# A helical minibinder against a peptidase inhibitor I78 family protein

The surface covered by this binder ran from a helical stretch of the target, across a loop bearing a methionine and a tyrosine, to a basic patch beside several strands. The target was the peptidase inhibitor I78 family protein from Burkholderia ubonensis. Every structure and binding outcome described here was computed, and none was measured.

Target sequence: MLKFLTPLILAAASTLAHAQPTEAAALPTLDQCTSFSQTLLNAPYGDDIAAKAKEHKLTVRVVSRDKQRFPVTMDYRTDRVNLHIKDGRVDKALCG

Starting binder, 64 residues: NSLKAFIRRIVRQLRQEVKDGAEAQEIGMLLGAIFKEVKKLSPEDREELREDIRYAERIRRLLQ

Modelled complex:
């Protein structure tokens, strides 16, 4: 389900010369994302967080910092970590 | 099958986030994902997941 809906839109955007929807199985599972996200807890937030996530084929986005909450899309992705930053550290990391 | 497993996994995440006191934005994201996928279930699979679906419906109602 998850992968089938996504690749159809991607494939319909024209035959990508280098990527096919059939490679969706190479994306991290939700369990892999969750395991990685837990390694981020209490880490200082900085540019290395995104680089580490990229090594696992994950992206990160900051959804809050201290008392400030940023507007973000409400879509659910299995390959994205939503970060809550407090006092410059990752306070919460939720895949979605 | 994999659709049921995915829905169960997201509902497990919802249960954990509710227990942890997550904000409405995070809960809403999980609910949206759950009901998007629930629409795709066969009637048989929907009945198998009825307790998870009812839980998600209860949480959605509490956020009104």
């Amino acid at each position: 389900m998850l992968k089938f809906l996504t690749p159809l839109i991607l494939a319909a955007a024209s035959t990508l010369a280098h990527a096919q929807p059939t490679e969706a199985a190479a994306l991290p599972t939700l369990d892999q994302c969750t395991s990685f996200s837990q390694t981020l807890l209490n880490a200082p937030y900085g540019d290395d967080i995104a680089a580490k996530a990229k090594e696992h084929k994950l992206t990160v986005r900051v959804v809050s910092r201290d008392k400030q909450r940023f507007p973000v899309t409400m879509d659910y992705r299995t390959d994205r970590v939503n970060l809550h930053i407090k006092d410059g550290r990752v306070d919460k990391a939720l895949c979605g | 099958n994999s659709l049921k497993a995915f829905i169960r996994r997201i509902v497990r995440q919802l249960r954990q986030e509710v227990k942890d006191g997550a904000e409405a934005q995070e809960i809403g994201m999980l609910l949206g994902a759950i009901f998007k996928e629930v629409k795709k279930l066969s009637p048989e699979d929907r009945e198998e997941l009825r307790e998870d679906i009812r839980y998600a419906e209860r949480i959605r109602r509490l956020l009104q």

Each variant was made from the incumbent, meaning the best design so far, and compared with it.

## Helix 2 and the target's central loop

The first edit was Leu30 to Val, in the binder's second helix. The starting design had no reliable placement on the target, so the leucine had no contacts to assign. The variant ranked far better and became the incumbent. Val30 just grazed target Tyr76. So light a contact suggests that the gain came from removing bulk, perhaps letting the helix settle beside the tyrosine ring.

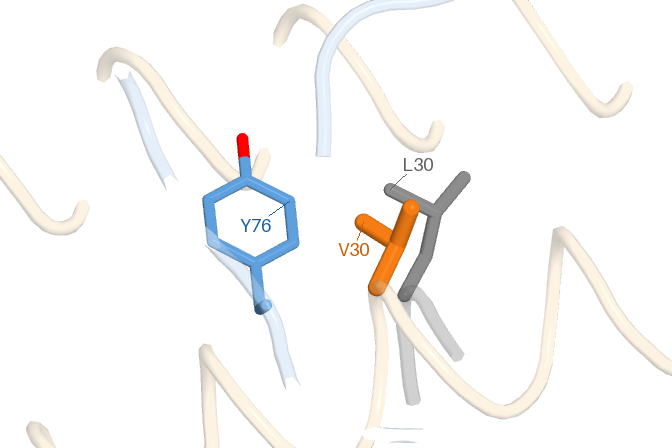
Binder Leu30 to Val beside target Tyr76, with the old side chain in gray, the new one in orange and target residues in blue. In every panel, a dashed line is a polar contact in that particular model; the description keeps to bonds found in a majority of the models.

Next door, binder Met29 to Val changed a side chain that lay against target Met74, Asp75, Tyr76 and Gly96. The modelled interaction got weaker, and methionine stayed. Valine still met target Met74 and Tyr76 but lost the other two, probably because a short, branched side chain could not match methionine's reach.

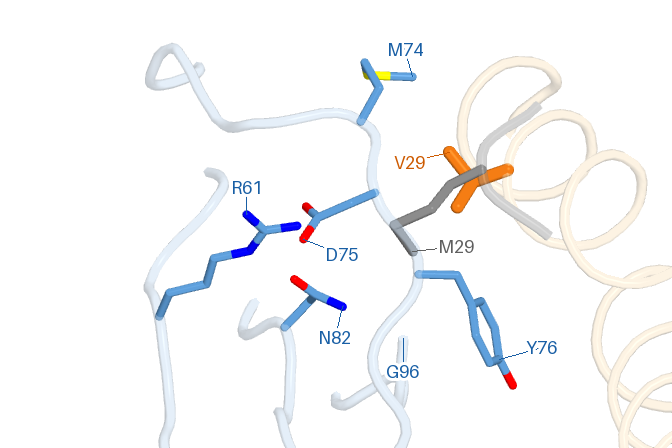
Binder Met29 to Val, with target Met74, Asp75, Tyr76 and Gly96 among the residues shown.

## The connecting loop and its flanking helices

Glu23 to Thr altered the loop between the binder's first two helices, where the glutamate formed a salt bridge with target Arg69. This variant was predicted to bind far worse. It no longer had a dependable bound position. Threonine is short and neutral, so the loss of the charge pair was a likely cause.

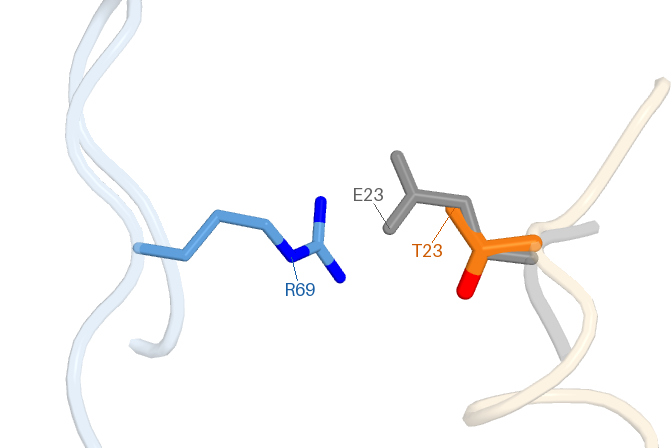
Binder Glu23 to Thr near target Arg69.

In binder helix 1, Ile10 to Lys replaced a residue that only brushed target Leu30 and Tyr76. By the score, the result was far inferior. The binder could not be placed with confidence. The isoleucine's faint contacts hardly explain that, although a charge between hydrophobic groups could have been costly or could have disturbed the binder's own packing.

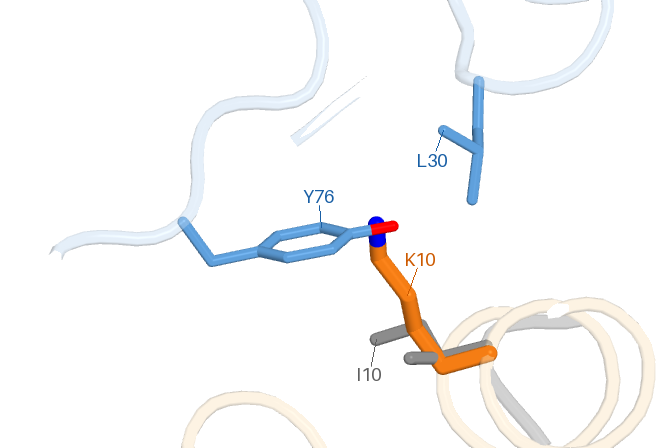
Binder Ile10 to Lys, laid onto the earlier design's pose, with target Leu30 and Tyr76.

Met29 to Tyr put an aromatic ring where the binder's methionine touched target Met74, Asp75, Tyr76 and Gly96. It ranked far worse, and no convincing complex emerged. With valine also inferior, the site seemed to need a particular shape: a slender, flexible chain may fit where a rigid ring cannot.

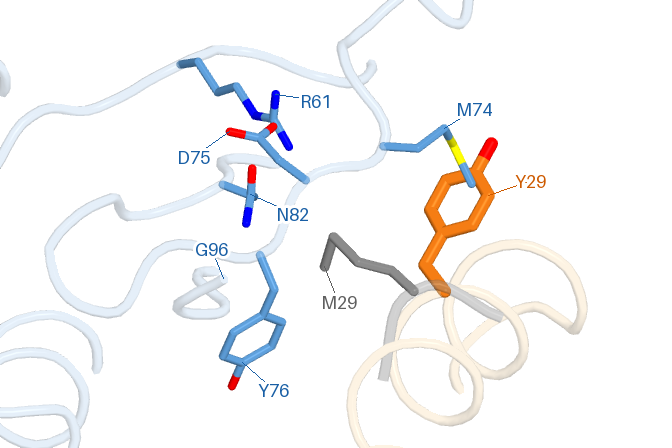
Binder Met29 to Tyr amid target Arg61, Met74, Asp75, Tyr76, Asn82 and Gly96.

Ser2 to Ala came at the start of binder helix 1, where the serine had no persistent contact with the target. The variant was predicted to bind better and became the incumbent, now carrying Ala2 and Val30. Alanine had no steady partner at this stage either, so contacts did not explain the gain. Its greater helix propensity is one possibility.

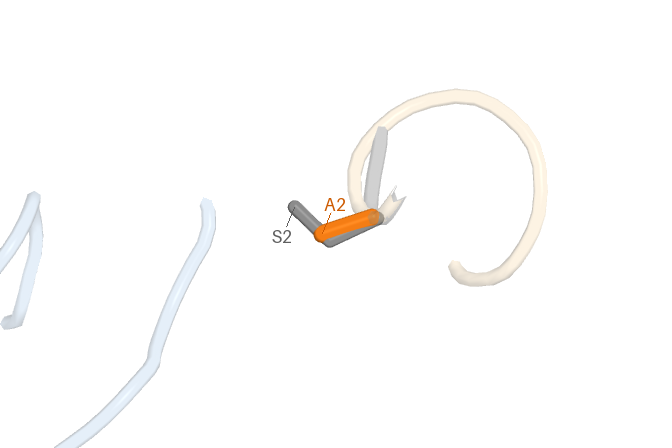
Binder Ser2 to Ala, with the old binder laid onto the new pose and no target residue near enough to draw.

## The basic patch

Binder Glu23 to Gln kept the length of the side chain that paired with target Arg69 while removing its charge. The modelled interaction became far weaker. Glutamine still made a hydrogen bond to the arginine, which made this an informative comparison: similar shape and a polar contact apparently could not stand in for a salt bridge.

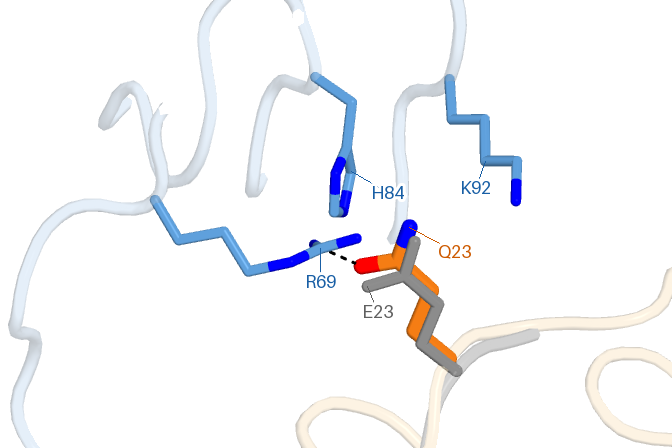
Binder Glu23 to Gln with target Arg69, His84 and Lys92.

Glu23 to Leu exchanged the same binder carboxylate, the partner of target Arg69, for a hydrocarbon. This ranked far worse than the incumbent. Leucine rested against the arginine, and binder Glu26 gained a salt bridge with target Lys92. Neither contact seemed to compensate for the original charge pair.

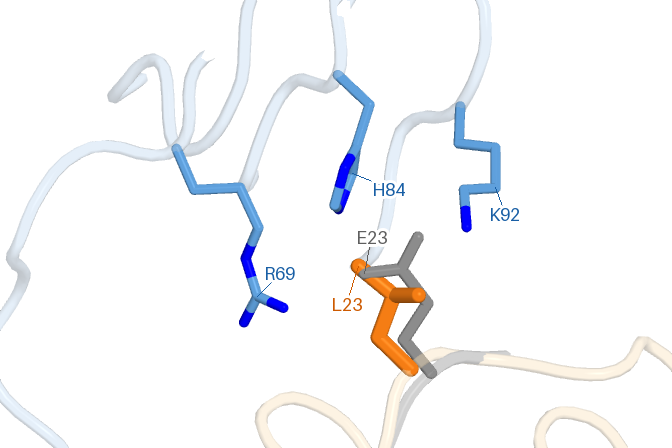
Binder Glu23 to Leu beside target Arg69, His84 and Lys92.

## Around target Tyr76

Ala33 to Gly removed a methyl group from binder helix 2 that had pressed against target Tyr76. The variant was far superior by the score, and Gly33 joined Ala2 and Val30 in the incumbent. Glycine itself scarcely reached the tyrosine, but binder Ile10 and Val30 now packed against it, and binder Phe6 gained contact with target Ala26. A salt bridge between binder Arg12 and target Asp31 was lost. Glycine usually destabilizes a helix, but here the methyl may have acted as a spacer that kept larger side chains from seating.

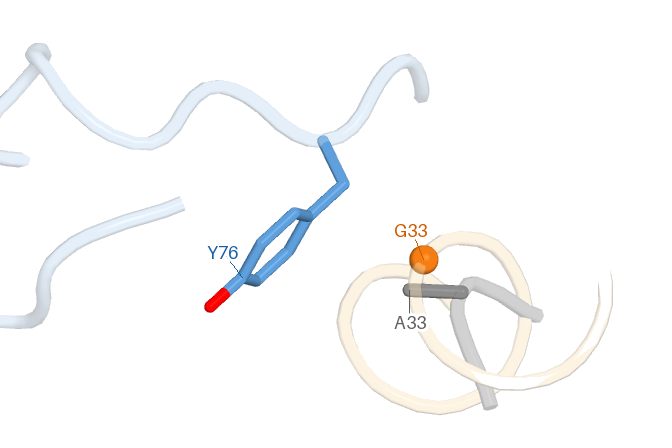
Binder Ala33 to Gly next to target Tyr76.

Met29 to Glu introduced a charge at the binder position that contacted target Met74, Asp75, Tyr76 and Gly96. Predicted binding was far worse. There was no trustworthy pose from which to read new contacts. Glutamate is nearly as long as methionine, so the likely trouble was stripping water from a carboxylate, particularly close to target Asp75.

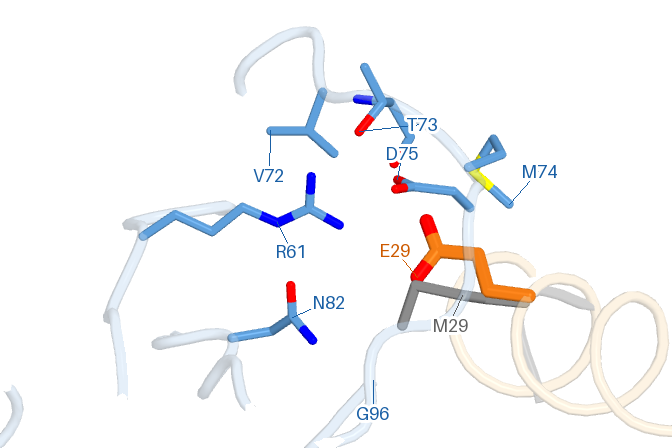
Binder Met29 to Glu, laid onto the earlier design's pose, with target residues including Arg61, Met74, Asp75 and Gly96.

## The target's helical stretch

Binder Leu3 to Val shortened a helix 1 side chain that leaned on the target's own Glu23. The ranking was about the same, and leucine was retained. Valine made only glancing contact with that glutamate, suggesting that close packing at this edge contributed little.

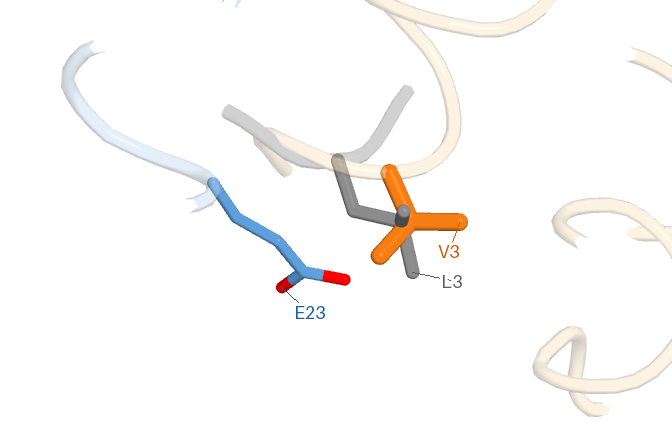
Binder Leu3 to Val beside target Glu23.

Ala5 to Tyr added a large ring where binder helix 1 just skimmed target Leu27. The modelled interaction was essentially unchanged, so the incumbent stood. Tyrosine touched the leucine as lightly as alanine had, and its extra bulk probably pointed toward solvent.

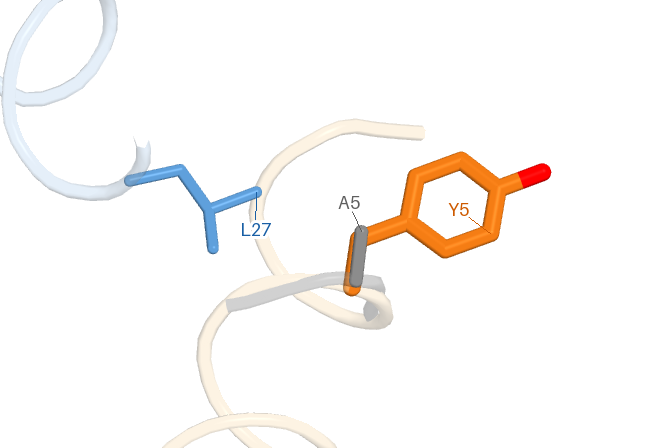
Binder Ala5 to Tyr near target Leu27.

## Both ends of the interface and its centre

Back in the binder's loop, Glu23 to Val put a small, branched hydrophobe in place of the salt bridge to target Arg69. It was far inferior by the score. Valine hardly reached the arginine. At the other end of the interface, binder Phe6 lost its contact with target Ala26, and binder Glu37 no longer sat near target Glu23. Those distant changes suggest that the salt bridge helped orient the whole binder.

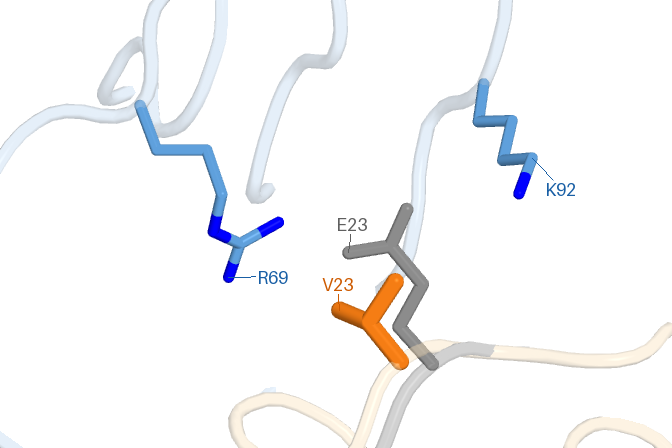
Binder Glu23 to Val with target Arg69 and Lys92.

Phe6 to Asn replaced a ring on binder helix 1 that nestled among target Glu23, Ala26, Leu27 and Thr78. The variant was predicted to bind far worse. Asparagine held no lasting target contact, binder Arg9 lost its hydrogen bond to target Thr34, and binder Glu37 again ended up away from target Glu23. The ring probably anchored this end of the helix by filling a space that a small polar amide could not.

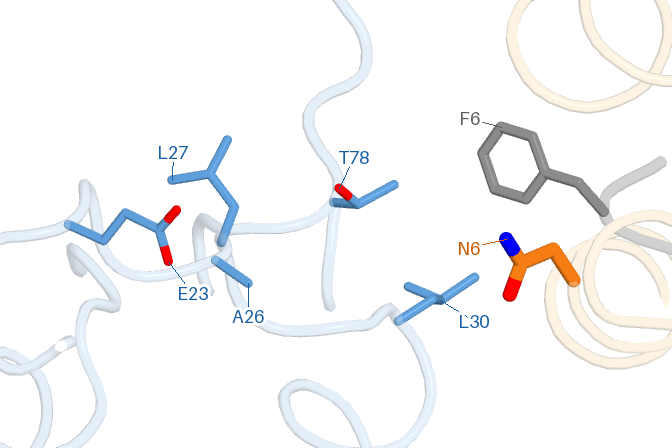
Binder Phe6 to Asn among target Glu23, Ala26, Leu27, Leu30 and Thr78.

On binder helix 2, Glu37 to Leu removed a negative charge lying close to another, target Glu23. The variant ranked about level with the incumbent and was not carried forward. Leucine found no consistent partner. Any repulsion between the glutamates may have been mild because water screened it.

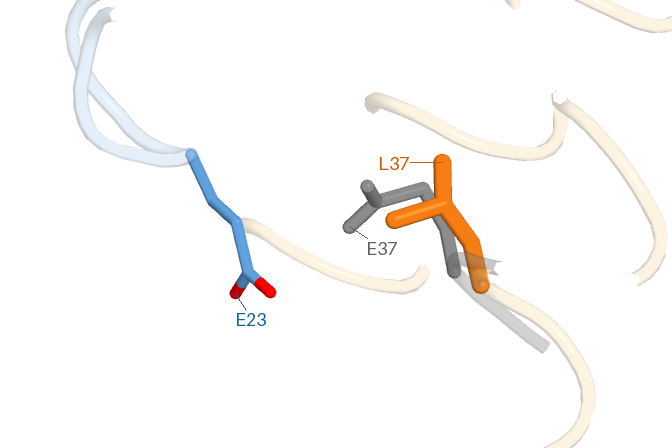
Binder Glu37 to Leu near target Glu23.

Binder Met29 to Gln placed a neutral, unbranched chain of similar length where methionine met target Met74, Asp75, Tyr76 and Gly96. The modelled interaction got far weaker, and the binder's placement became uncertain. Since glutamine fared as poorly as glutamate, charge alone was unlikely to be the explanation. The site appeared to favor a nonpolar group as well as reach and flexibility.

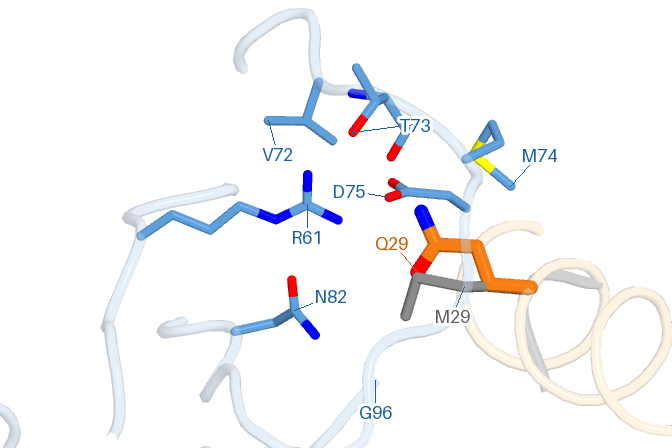
Binder Met29 to Gln, laid onto the earlier design's pose, with target residues including Met74, Asp75, Asn82 and Gly96.

## What this target wants from a binder

The best design carried three edits: Ser2 to Ala, Leu30 to Val and Ala33 to Gly. It ranked far better than the start and had a confidently predicted interface, in which binder Ala2 now lay against target Glu23 and Ala24.

Final binder: NALKAFIRRIVRQLRQEVKDGAEAQEIGMVLGGIFKEVKKLSPEDREELREDIRYAERIRRLLQ

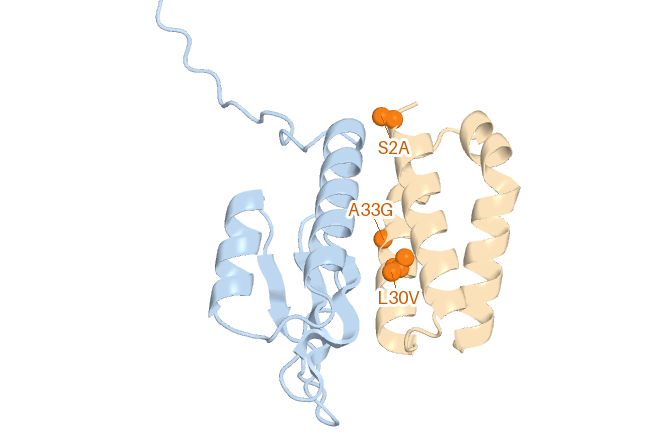
The whole final complex, with the target in pale blue, the binder in pale orange and the side chains that differ from the start as orange spheres.

The predictions favored three anchors on the binder: a large hydrophobic ring at Phe6 against the target's helical stretch, a long, flexible, nonpolar chain at Met29 against the central loop, and a negative charge at Glu23 facing target Arg69. They also favored room around target Tyr76, with valine at binder position 30, glycine at 33 and hydrophobic Ile10 alongside.

Polar contacts surrounded these in the final model. Binder Arg9 paired with target Asp31 and hydrogen-bonded to Thr34, and binder Gln13 hydrogen-bonded to target Tyr76 and the backbone of Cys95. Binder Gln25 and Glu26 both engaged target Arg69. None of these four was edited, so their individual importance remained untested.

The single edits tried at binder positions 3, 5 and 37 made little difference. What the predictions disfavored was a neutral residue at binder position 23, lysine at 10, a small polar residue at 6, a polar, aromatic or short branched side chain at 29, and extra bulk at 30 or 33.